The binder covers a patch of β-strands on a type IV pilus biogenesis protein from Rhodobacterales, where leucines and a phenylalanine lie among threonines and positively charged arginines. The structures and binding effects described here all come from computation, and none has been measured in a laboratory.

The target sequence: MSDTPATVARSATRPAQFSRRETILLGVFGSEEARQALIRLPDGRTARVTRGTRIGRDHVVSIDADRIALARNGRSRWIEIPGD

The starting binder, a 124-residue nanobody: EVQLVESGGGVVQPGGSLRLSCAASGFTVSSFDMYWYRQAAGIERELIASIYSSGNLFYVDSVKGRFTISRDNSENTMYLQMNSLRAEDTGLYYCAAEPPSPSTSYVIIHPDYWGQGTLVTVSS

Co-folded model of the target and the binder:
């Protein structure tokens, strides 16, 4: 097999698609006491996070069943799973 | 050597079911983070389901409630049960795996090991 998605993704960096795209919540999982979230970072990579995780200048302050709160410079915002 | 081999793909009518298998060698399926990805024609591979070494499961919204990821340690195999299949589920399905990360920041999902893929076609 000459083609792997991860290798292609690493080789095909696209700076124009990277800049200033928002963090996207893909979903939340785990128990109520130990929730984790999958997010898509602005650069297109997928990351798994927990409460307290730092993401660049943001950090995760809360993970609810269908949304995650990020804080930056003492200000927080909620991100919900994208709806229709 | 680590190897992942998918099987179980095929042609099925809308509303049908398939069960995909990912047989692993070179590691124990319960000790790695493992994933199913799907690639439709002309589209980047997308993560659709995860089973973590912790036992936690994740599904993207488009498959939640229809697909079930699981594993069987005695056969060293991961499964994807796909029910209520739709035309949009057509694509090449890959299993992927990586050792769990000890990182305390965030964990980029970047699987080290990939299978060759198994084709699923949902057509009437």
């Amino acid at each position: 097999m000459s083609d792997t998605p991860a290798t292609v993704a690493r080789s095909a960096t696209r700076p124009a698609q990277f800049s200033r795209r928002e963090t996207i919540l893909l979903g939340v999982f785990g128990s109520e006491e130990a929730r984790q979230a999958l997010i898509r970072l602005p650069d297109g990579r997928t990351a798994r996070v927990t409460r307290g995780t730092r993401i660049g200048r943001d950090h995760v302050v809360s993970i609810d069943a269908d949304r995650i709160a990020l804080a930056r410079n003492g200000r927080s915002r909620w991100i919900e799973i994208p709806g229709d | 050597e680590v190897q992942l081999v998918e099987s179980g793909g095929g042609v099925v009518q809308p509303g049908g079911s398939l069960r995909l298998s990912c047989a692993a060698s070179g590691f124990t399926v319960s000790s790695f983070d493992m994933y199913w990805y799907r690639q439709a024609a002309g589209i980047e591979r997308e993560l659709i389901a995860s089973i973590y070494s912790s036992g936690n499961l994740f599904y993207v919204d488009s498959v939640k409630g229809r697909f079930t990821i699981s594993r069987d340690n005695s056969e060293n195999t991961m499964y994807l049960q796909m029910n209520s299949l739709r035309a949009e589920d057509t694509g090449l399905y890959y299993c992927a795996a990586e050792p769990p990360s000890p990182s305390t920041s965030y964990v980029i999902i970047h699987p080290d090991y990939w299978g060759q893929g198994t084709l699923v076609t949902v057509s009437s």

The nanobody meets the target mainly through its CDR2 and CDR3 loops. Residues are numbered sequentially along each chain, with no antibody numbering scheme. Each mutant is compared with the parent, meaning the best design so far.

## F58Y

Problem: What happens when F58Y adds a hydroxyl to an aromatic ring in the binder's CDR2?

Solution: The mutant ranks worse. F58 rests against target L26, G27, F29 and L38, while the tyrosine version cannot be placed with confidence. This nonpolar patch probably offers a hydroxyl little room and no good hydrogen-bond partner.

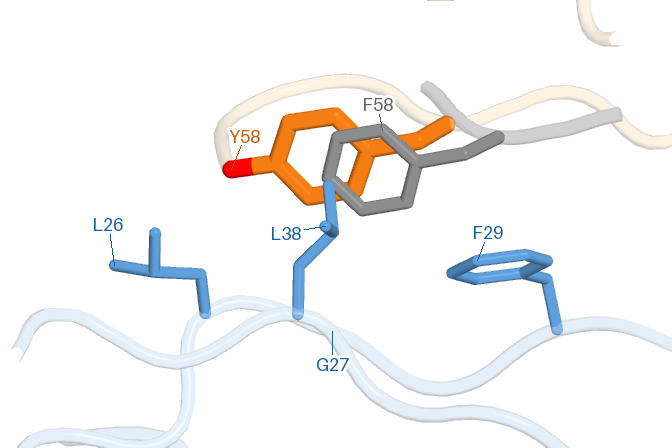
F58Y, with the old side chain in gray, the new one in orange, and target L26, G27, F29 and L38 in blue. In every panel, a dashed line is a polar contact in that particular model; the text goes by what most predictions agree on, which may be fewer bonds.

## V107I

Problem: V107I lengthens a CDR3 side chain by one carbon. Does that matter?

Solution: The mutation is predicted to be harmless, with no real gain, so the parent stays. V107 forms a backbone-to-backbone hydrogen bond with target R48. Isoleucine could plausibly do the same, though the mutant's pose is too uncertain to tell.

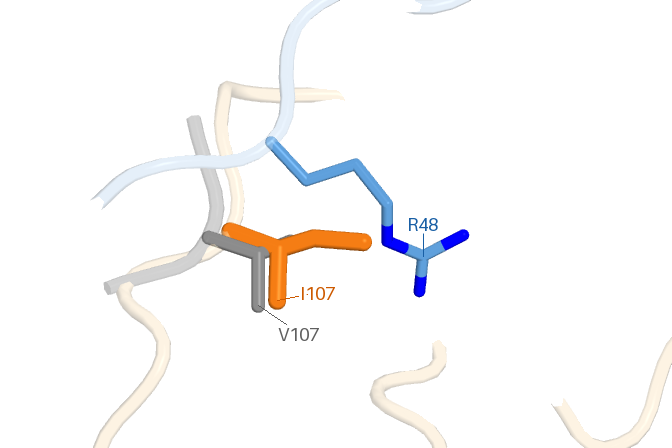
V107I beside target R48.

## V107E

Problem: How does a negative charge fare at the same position, in V107E?

Solution: The modelled interaction gets weaker. Valine's backbone bond puts it next to target R48, yet the glutamate mutant yields no reliable pose, so there is no evidence of a salt bridge. Glutamate favors an extended backbone less than valine does, which may loosen the pairing.

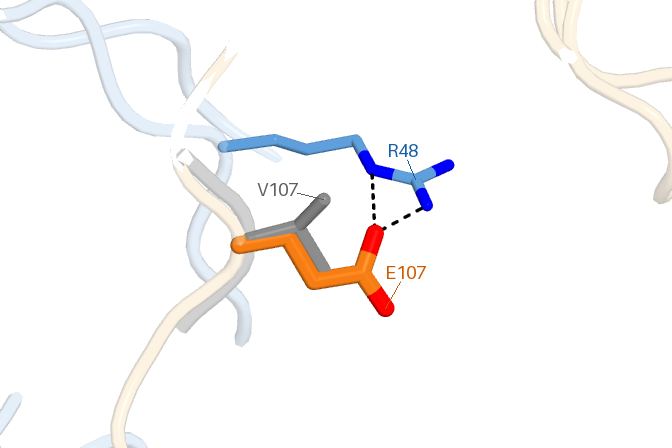
V107E, shown with target R48.

## V107T

Problem: What about V107T, which keeps valine's shape but makes it more polar?

Solution: It ranks about the same, and V107 is retained. Threonine preserves the backbone hydrogen bond with target R48. Valine, isoleucine and threonine all branch at the β-carbon and suit strands, suggesting that this shape matters more here than hydrophobicity.

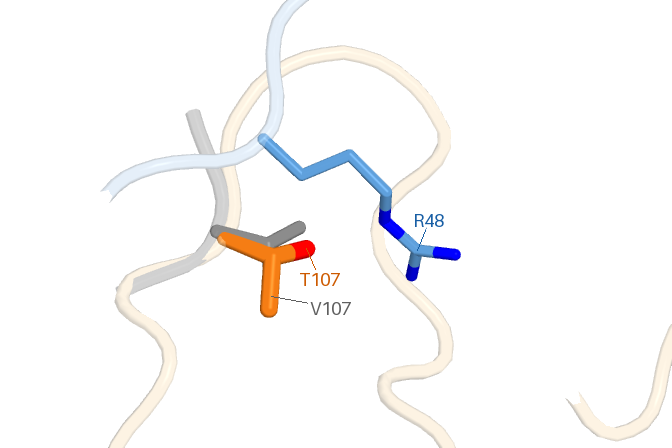
V107T next to target R48.

## H110E

Problem: Further along CDR3, H110E replaces histidine with an acid. What is the effect?

Solution: The mutation is predicted to be harmful. H110 has no consistent contact with the target, and the mutant's placement is uncertain, so the contacts do not explain this result.

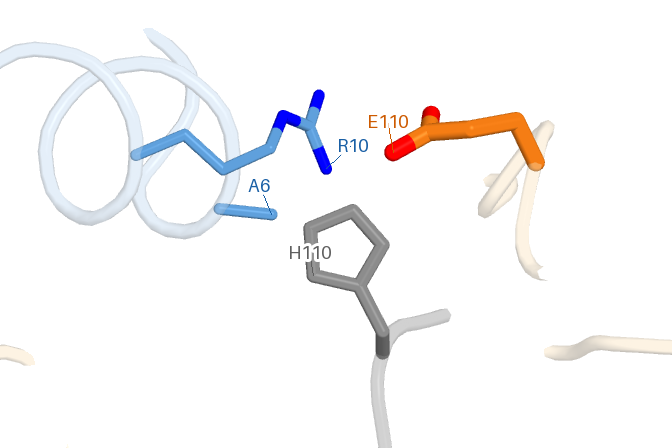
H110E laid onto the parent's pose, with target A6 and R10.

## F58D

Problem: Back in CDR2, what follows when F58D trades the ring for a short, charged side chain?

Solution: This mutant ranks worse. The ring that covers target L26, G27, F29 and L38 is gone, and no dependable pose emerges. Aspartate would likely leave much of the patch uncovered, and burying its charge would be costly.

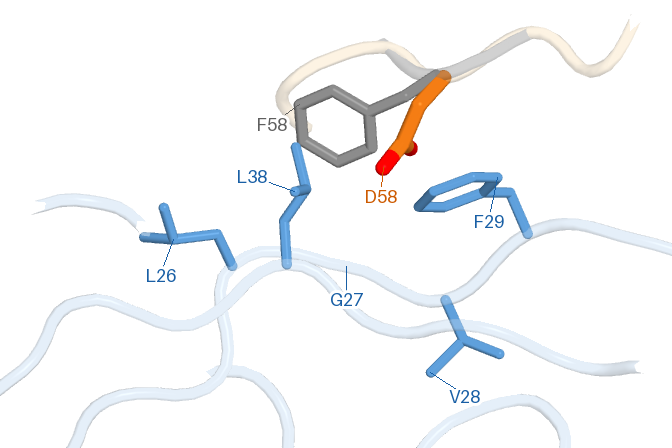
F58D laid onto the parent's pose, with target L26, G27, V28, F29 and L38.

## Y106R

Problem: Y106R swaps a CDR3 tyrosine for arginine. Which way does the ranking move?

Solution: The design ranks worse. Y106 lies against target L41, A47 and T53, whereas the arginine mutant has no well-defined binding position. A positive charge may be a poor match for this largely nonpolar spot on an arginine-rich surface.

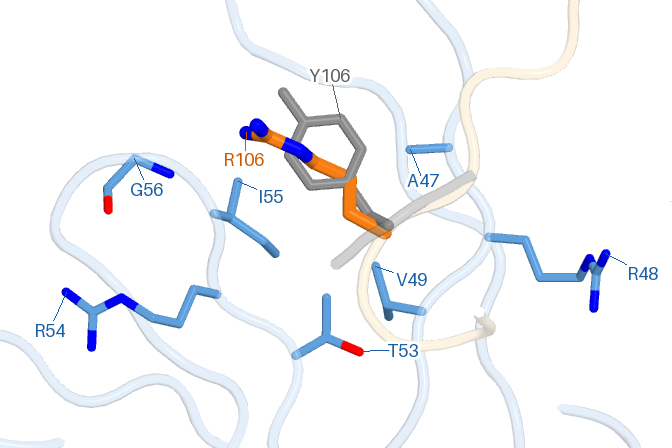
Y106R laid onto the parent's pose, with target residues including A47, R48, T53 and R54.

## F58L

Problem: F58L keeps the CDR2 position hydrophobic but makes it aliphatic. How does that compare?

Solution: The modelled interaction weakens. Phenylalanine spans target L26, G27, F29 and L38, and with leucine the complex cannot be modelled confidently. Taken with tyrosine and aspartate, this suggests that the site prefers a broad, flat and wholly nonpolar ring.

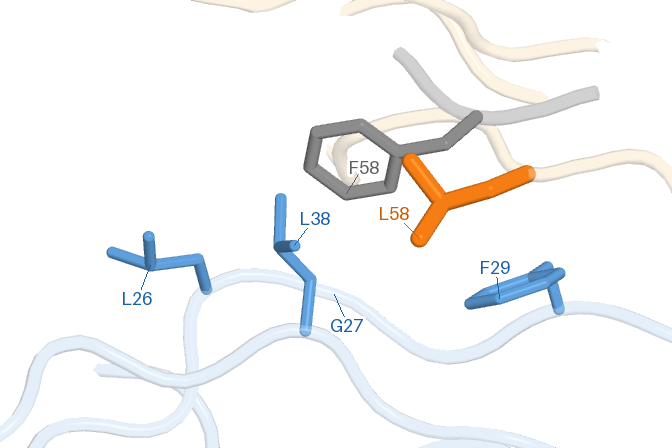
F58L among target L26, G27, F29 and L38.

## I108Q

Problem: What does I108Q do by putting a polar amide into CDR3?

Solution: It is predicted to be harmful. I108 leans on target R45, while the glutamine mutant's contacts are unresolved. Arginine has a hydrocarbon stem beneath its charged tip, and a branched nonpolar residue may fit against it better than flexible glutamine does.

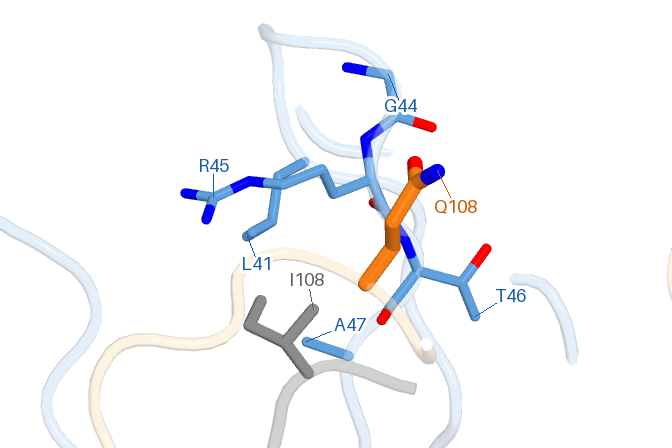
I108Q laid onto the parent's pose, with target L41, G44, R45, T46 and A47.

## Y106L

Problem: Y106L exchanges the CDR3 tyrosine for a smaller, aliphatic residue. What is the result?

Solution: The mutant ranks better and becomes the parent. L106 keeps tyrosine's contacts with target A47 and T53 but gives up L41. Elsewhere, binder I109 now reaches target A47, and binder D61 meets target I81. A compact, uncharged side chain may let the loop settle more closely than tyrosine or arginine allows.

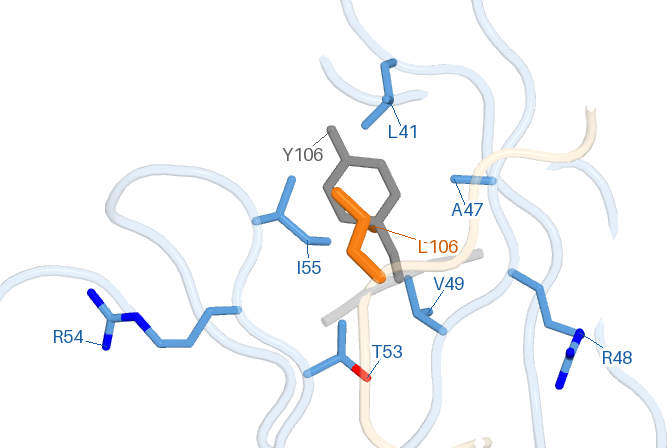
Y106L with target residues including L41, A47, V49 and T53.

## Y52A

Problem: With L106 in place, what happens when Y52A trims a CDR2 side chain to a methyl group?

Solution: The modelled interaction gets weaker. Y52 presses against target F29 and R48, and the alanine mutant has no trustworthy pose. An aromatic ring can partner both another ring and an arginine, and alanine is probably too short to reach either.

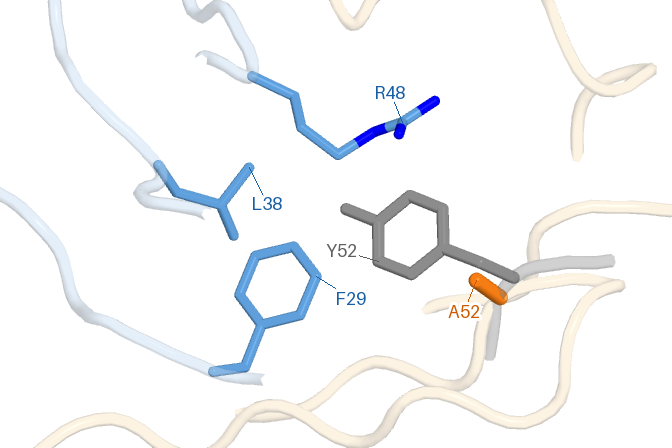
Y52A with target F29, L38 and R48.

## S101R

Problem: S101R puts a long, positive side chain into CDR3. How does the design respond?

Solution: The ranking is essentially unchanged, so S101 stays. Serine only grazes target R48, while R101 makes a hydrogen bond to it that involves the backbone. The contact between binder D61 and target I81 disappears. These changes may offset each other, or both may be minor.

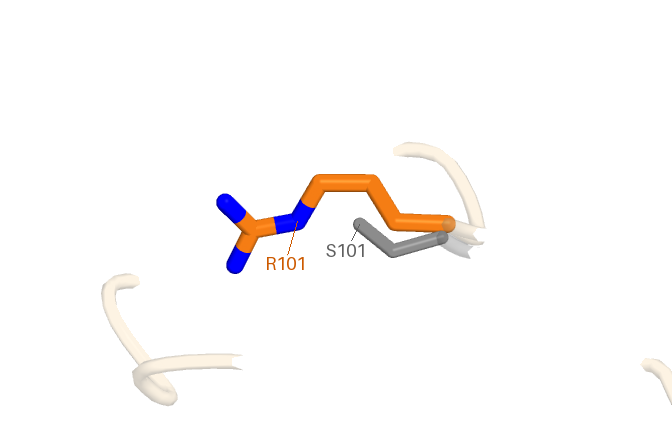
S101R, with the parent laid onto the mutant's pose and no target residue near enough to draw.

## S103R

Problem: What does the same substitution do two residues along, in S103R?

Solution: Here it is predicted to be harmful. Neither serine nor arginine holds a steady target contact. Binder D61 loses target I81, but that also happens in S101R without a penalty, so the contacts leave the result unexplained. Repulsion from the target's arginines is one possibility.

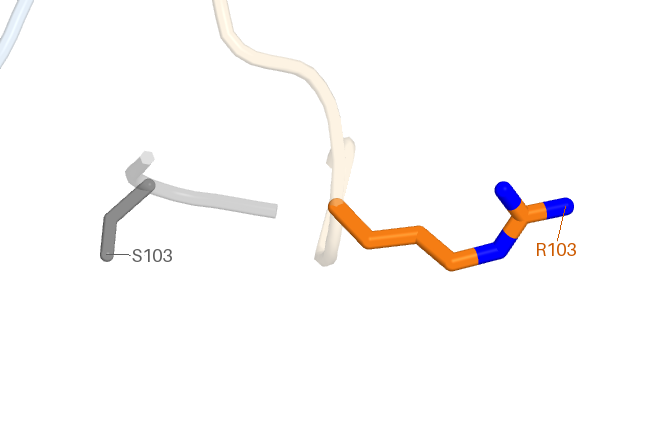
S103R, with the parent laid onto the mutant's pose and no target residue within drawing range.

## S105G

Problem: S105G removes a CDR3 side chain altogether. What does that do?

Solution: The mutant ranks far better, and G105 joins L106 in the parent. S105 brushes target R48 and T53, and glycine adds equally light contact with V49 and T50. Such faint contacts hardly account for so large a gain. Glycine can adopt backbone angles that are difficult for serine, so it may let the loop turn with less strain.

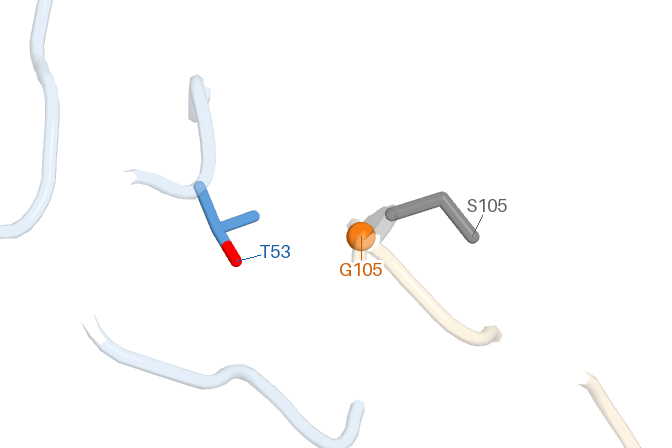
S105G beside target T53.

## S103D

Problem: In this new parent, how does S103D fare with its negative charge?

Solution: The modelled interaction gets stronger, and D103 is carried forward. In the G105 parent, serine just skims target Q36, R48 and T50. Aspartate sits against Q36 and forms a salt bridge with R48. That charge pairing is the likely benefit, and it fits the poorer result for arginine, although that was tried in a different parent.

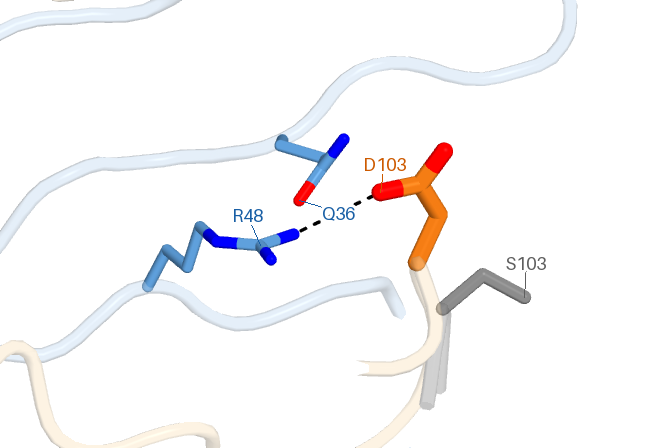
S103D with target Q36 and R48.

## D103H

Problem: What if D103H replaces that aspartate with a larger, mostly neutral ring?

Solution: The mutant ranks worse. Both the packing against target Q36 and the salt bridge with R48 vanish, and histidine finds no lasting contact of its own. This supports the idea that a short acidic side chain suits the position.

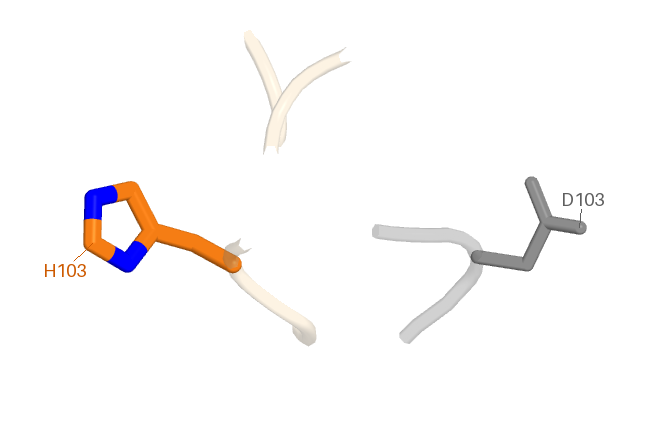
D103H, with the parent laid onto the mutant's pose and no target residue close enough to show.

## I109L

Problem: I109L moves a branch one carbon along a CDR3 side chain. Does the design notice?

Solution: The mutation is predicted to be harmful. Like isoleucine, leucine touches target L38, T46 and R48 and pairs backbones with T46, and it adds a contact with A47. The contacts therefore do not explain the drop. Isoleucine's β-branch may better support the extended backbone.

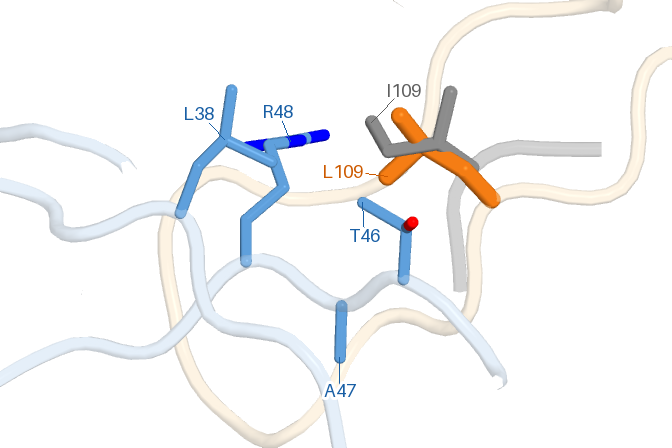
I109L among target L38, T46, A47 and R48.

## I108V

Problem: Next door, I108V shortens the side chain by one carbon. What is the outcome?

Solution: The mutant ranks far worse, so I108 stays. Isoleucine lies against target R45, and the valine version cannot be positioned reliably. Since valine keeps the β-branch and glutamine offers length, yet both rank lower, this position probably needs reach and nonpolar bulk together.

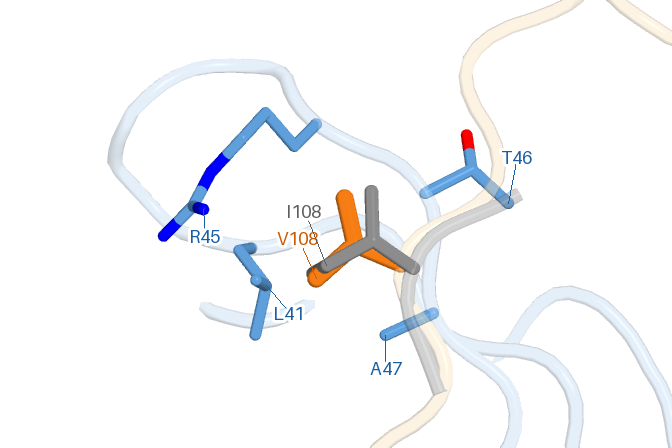
I108V with target L41, R45, T46 and A47.

## What the predictions favor

The best design overall carries S103D, S105G and Y106L. It ranks far better than the start, and its interface is predicted with moderate confidence.

Its sequence: EVQLVESGGGVVQPGGSLRLSCAASGFTVSSFDMYWYRQAAGIERELIASIYSSGNLFYVDSVKGRFTISRDNSENTMYLQMNSLRAEDTGLYYCAAEPPSPDTGLVIIHPDYWGQGTLVTVSS

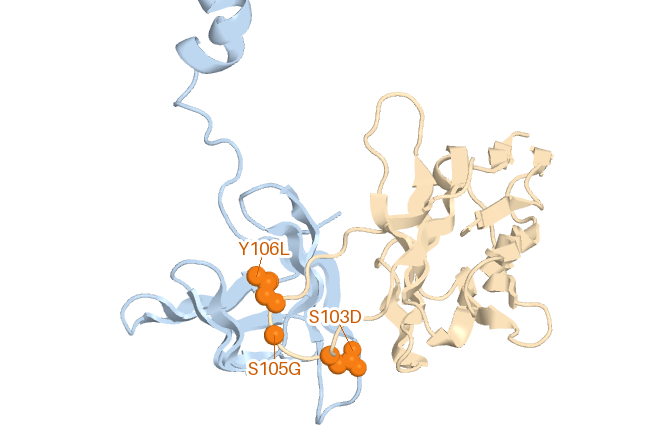
The whole final complex, with the target in pale blue, the binder in pale orange, and the side chains that differ from the start as orange spheres.

The predictions favor a binder that lays CDR3 along a target strand, with binder V107 and I109 hydrogen-bonded to the backbone of target R48 and T46. Position 107 accepts β-branched valine, isoleucine or threonine, but glutamate ranks worse. Isoleucine is preferred at 108 and 109, where even close relatives fall short. Just ahead of this stretch, glycine at 105 and leucine at 106 do best among the residues tried.

In CDR2, the predictions favor aromatic rings: phenylalanine at 58 over the nonpolar patch of target L26, G27, F29 and L38, and tyrosine at 52 against target F29 and R48. Around target R48 they favor acids, with binder D33 and D103 both forming salt bridges to it.

They argue against shrinking either CDR2 ring, adding polarity at 58, or placing arginine at 103 or 106. Negative charge also needs the right position, since it is predicted to be helpful at 103, where it reaches a partner, and harmful at 58, 107 and 110.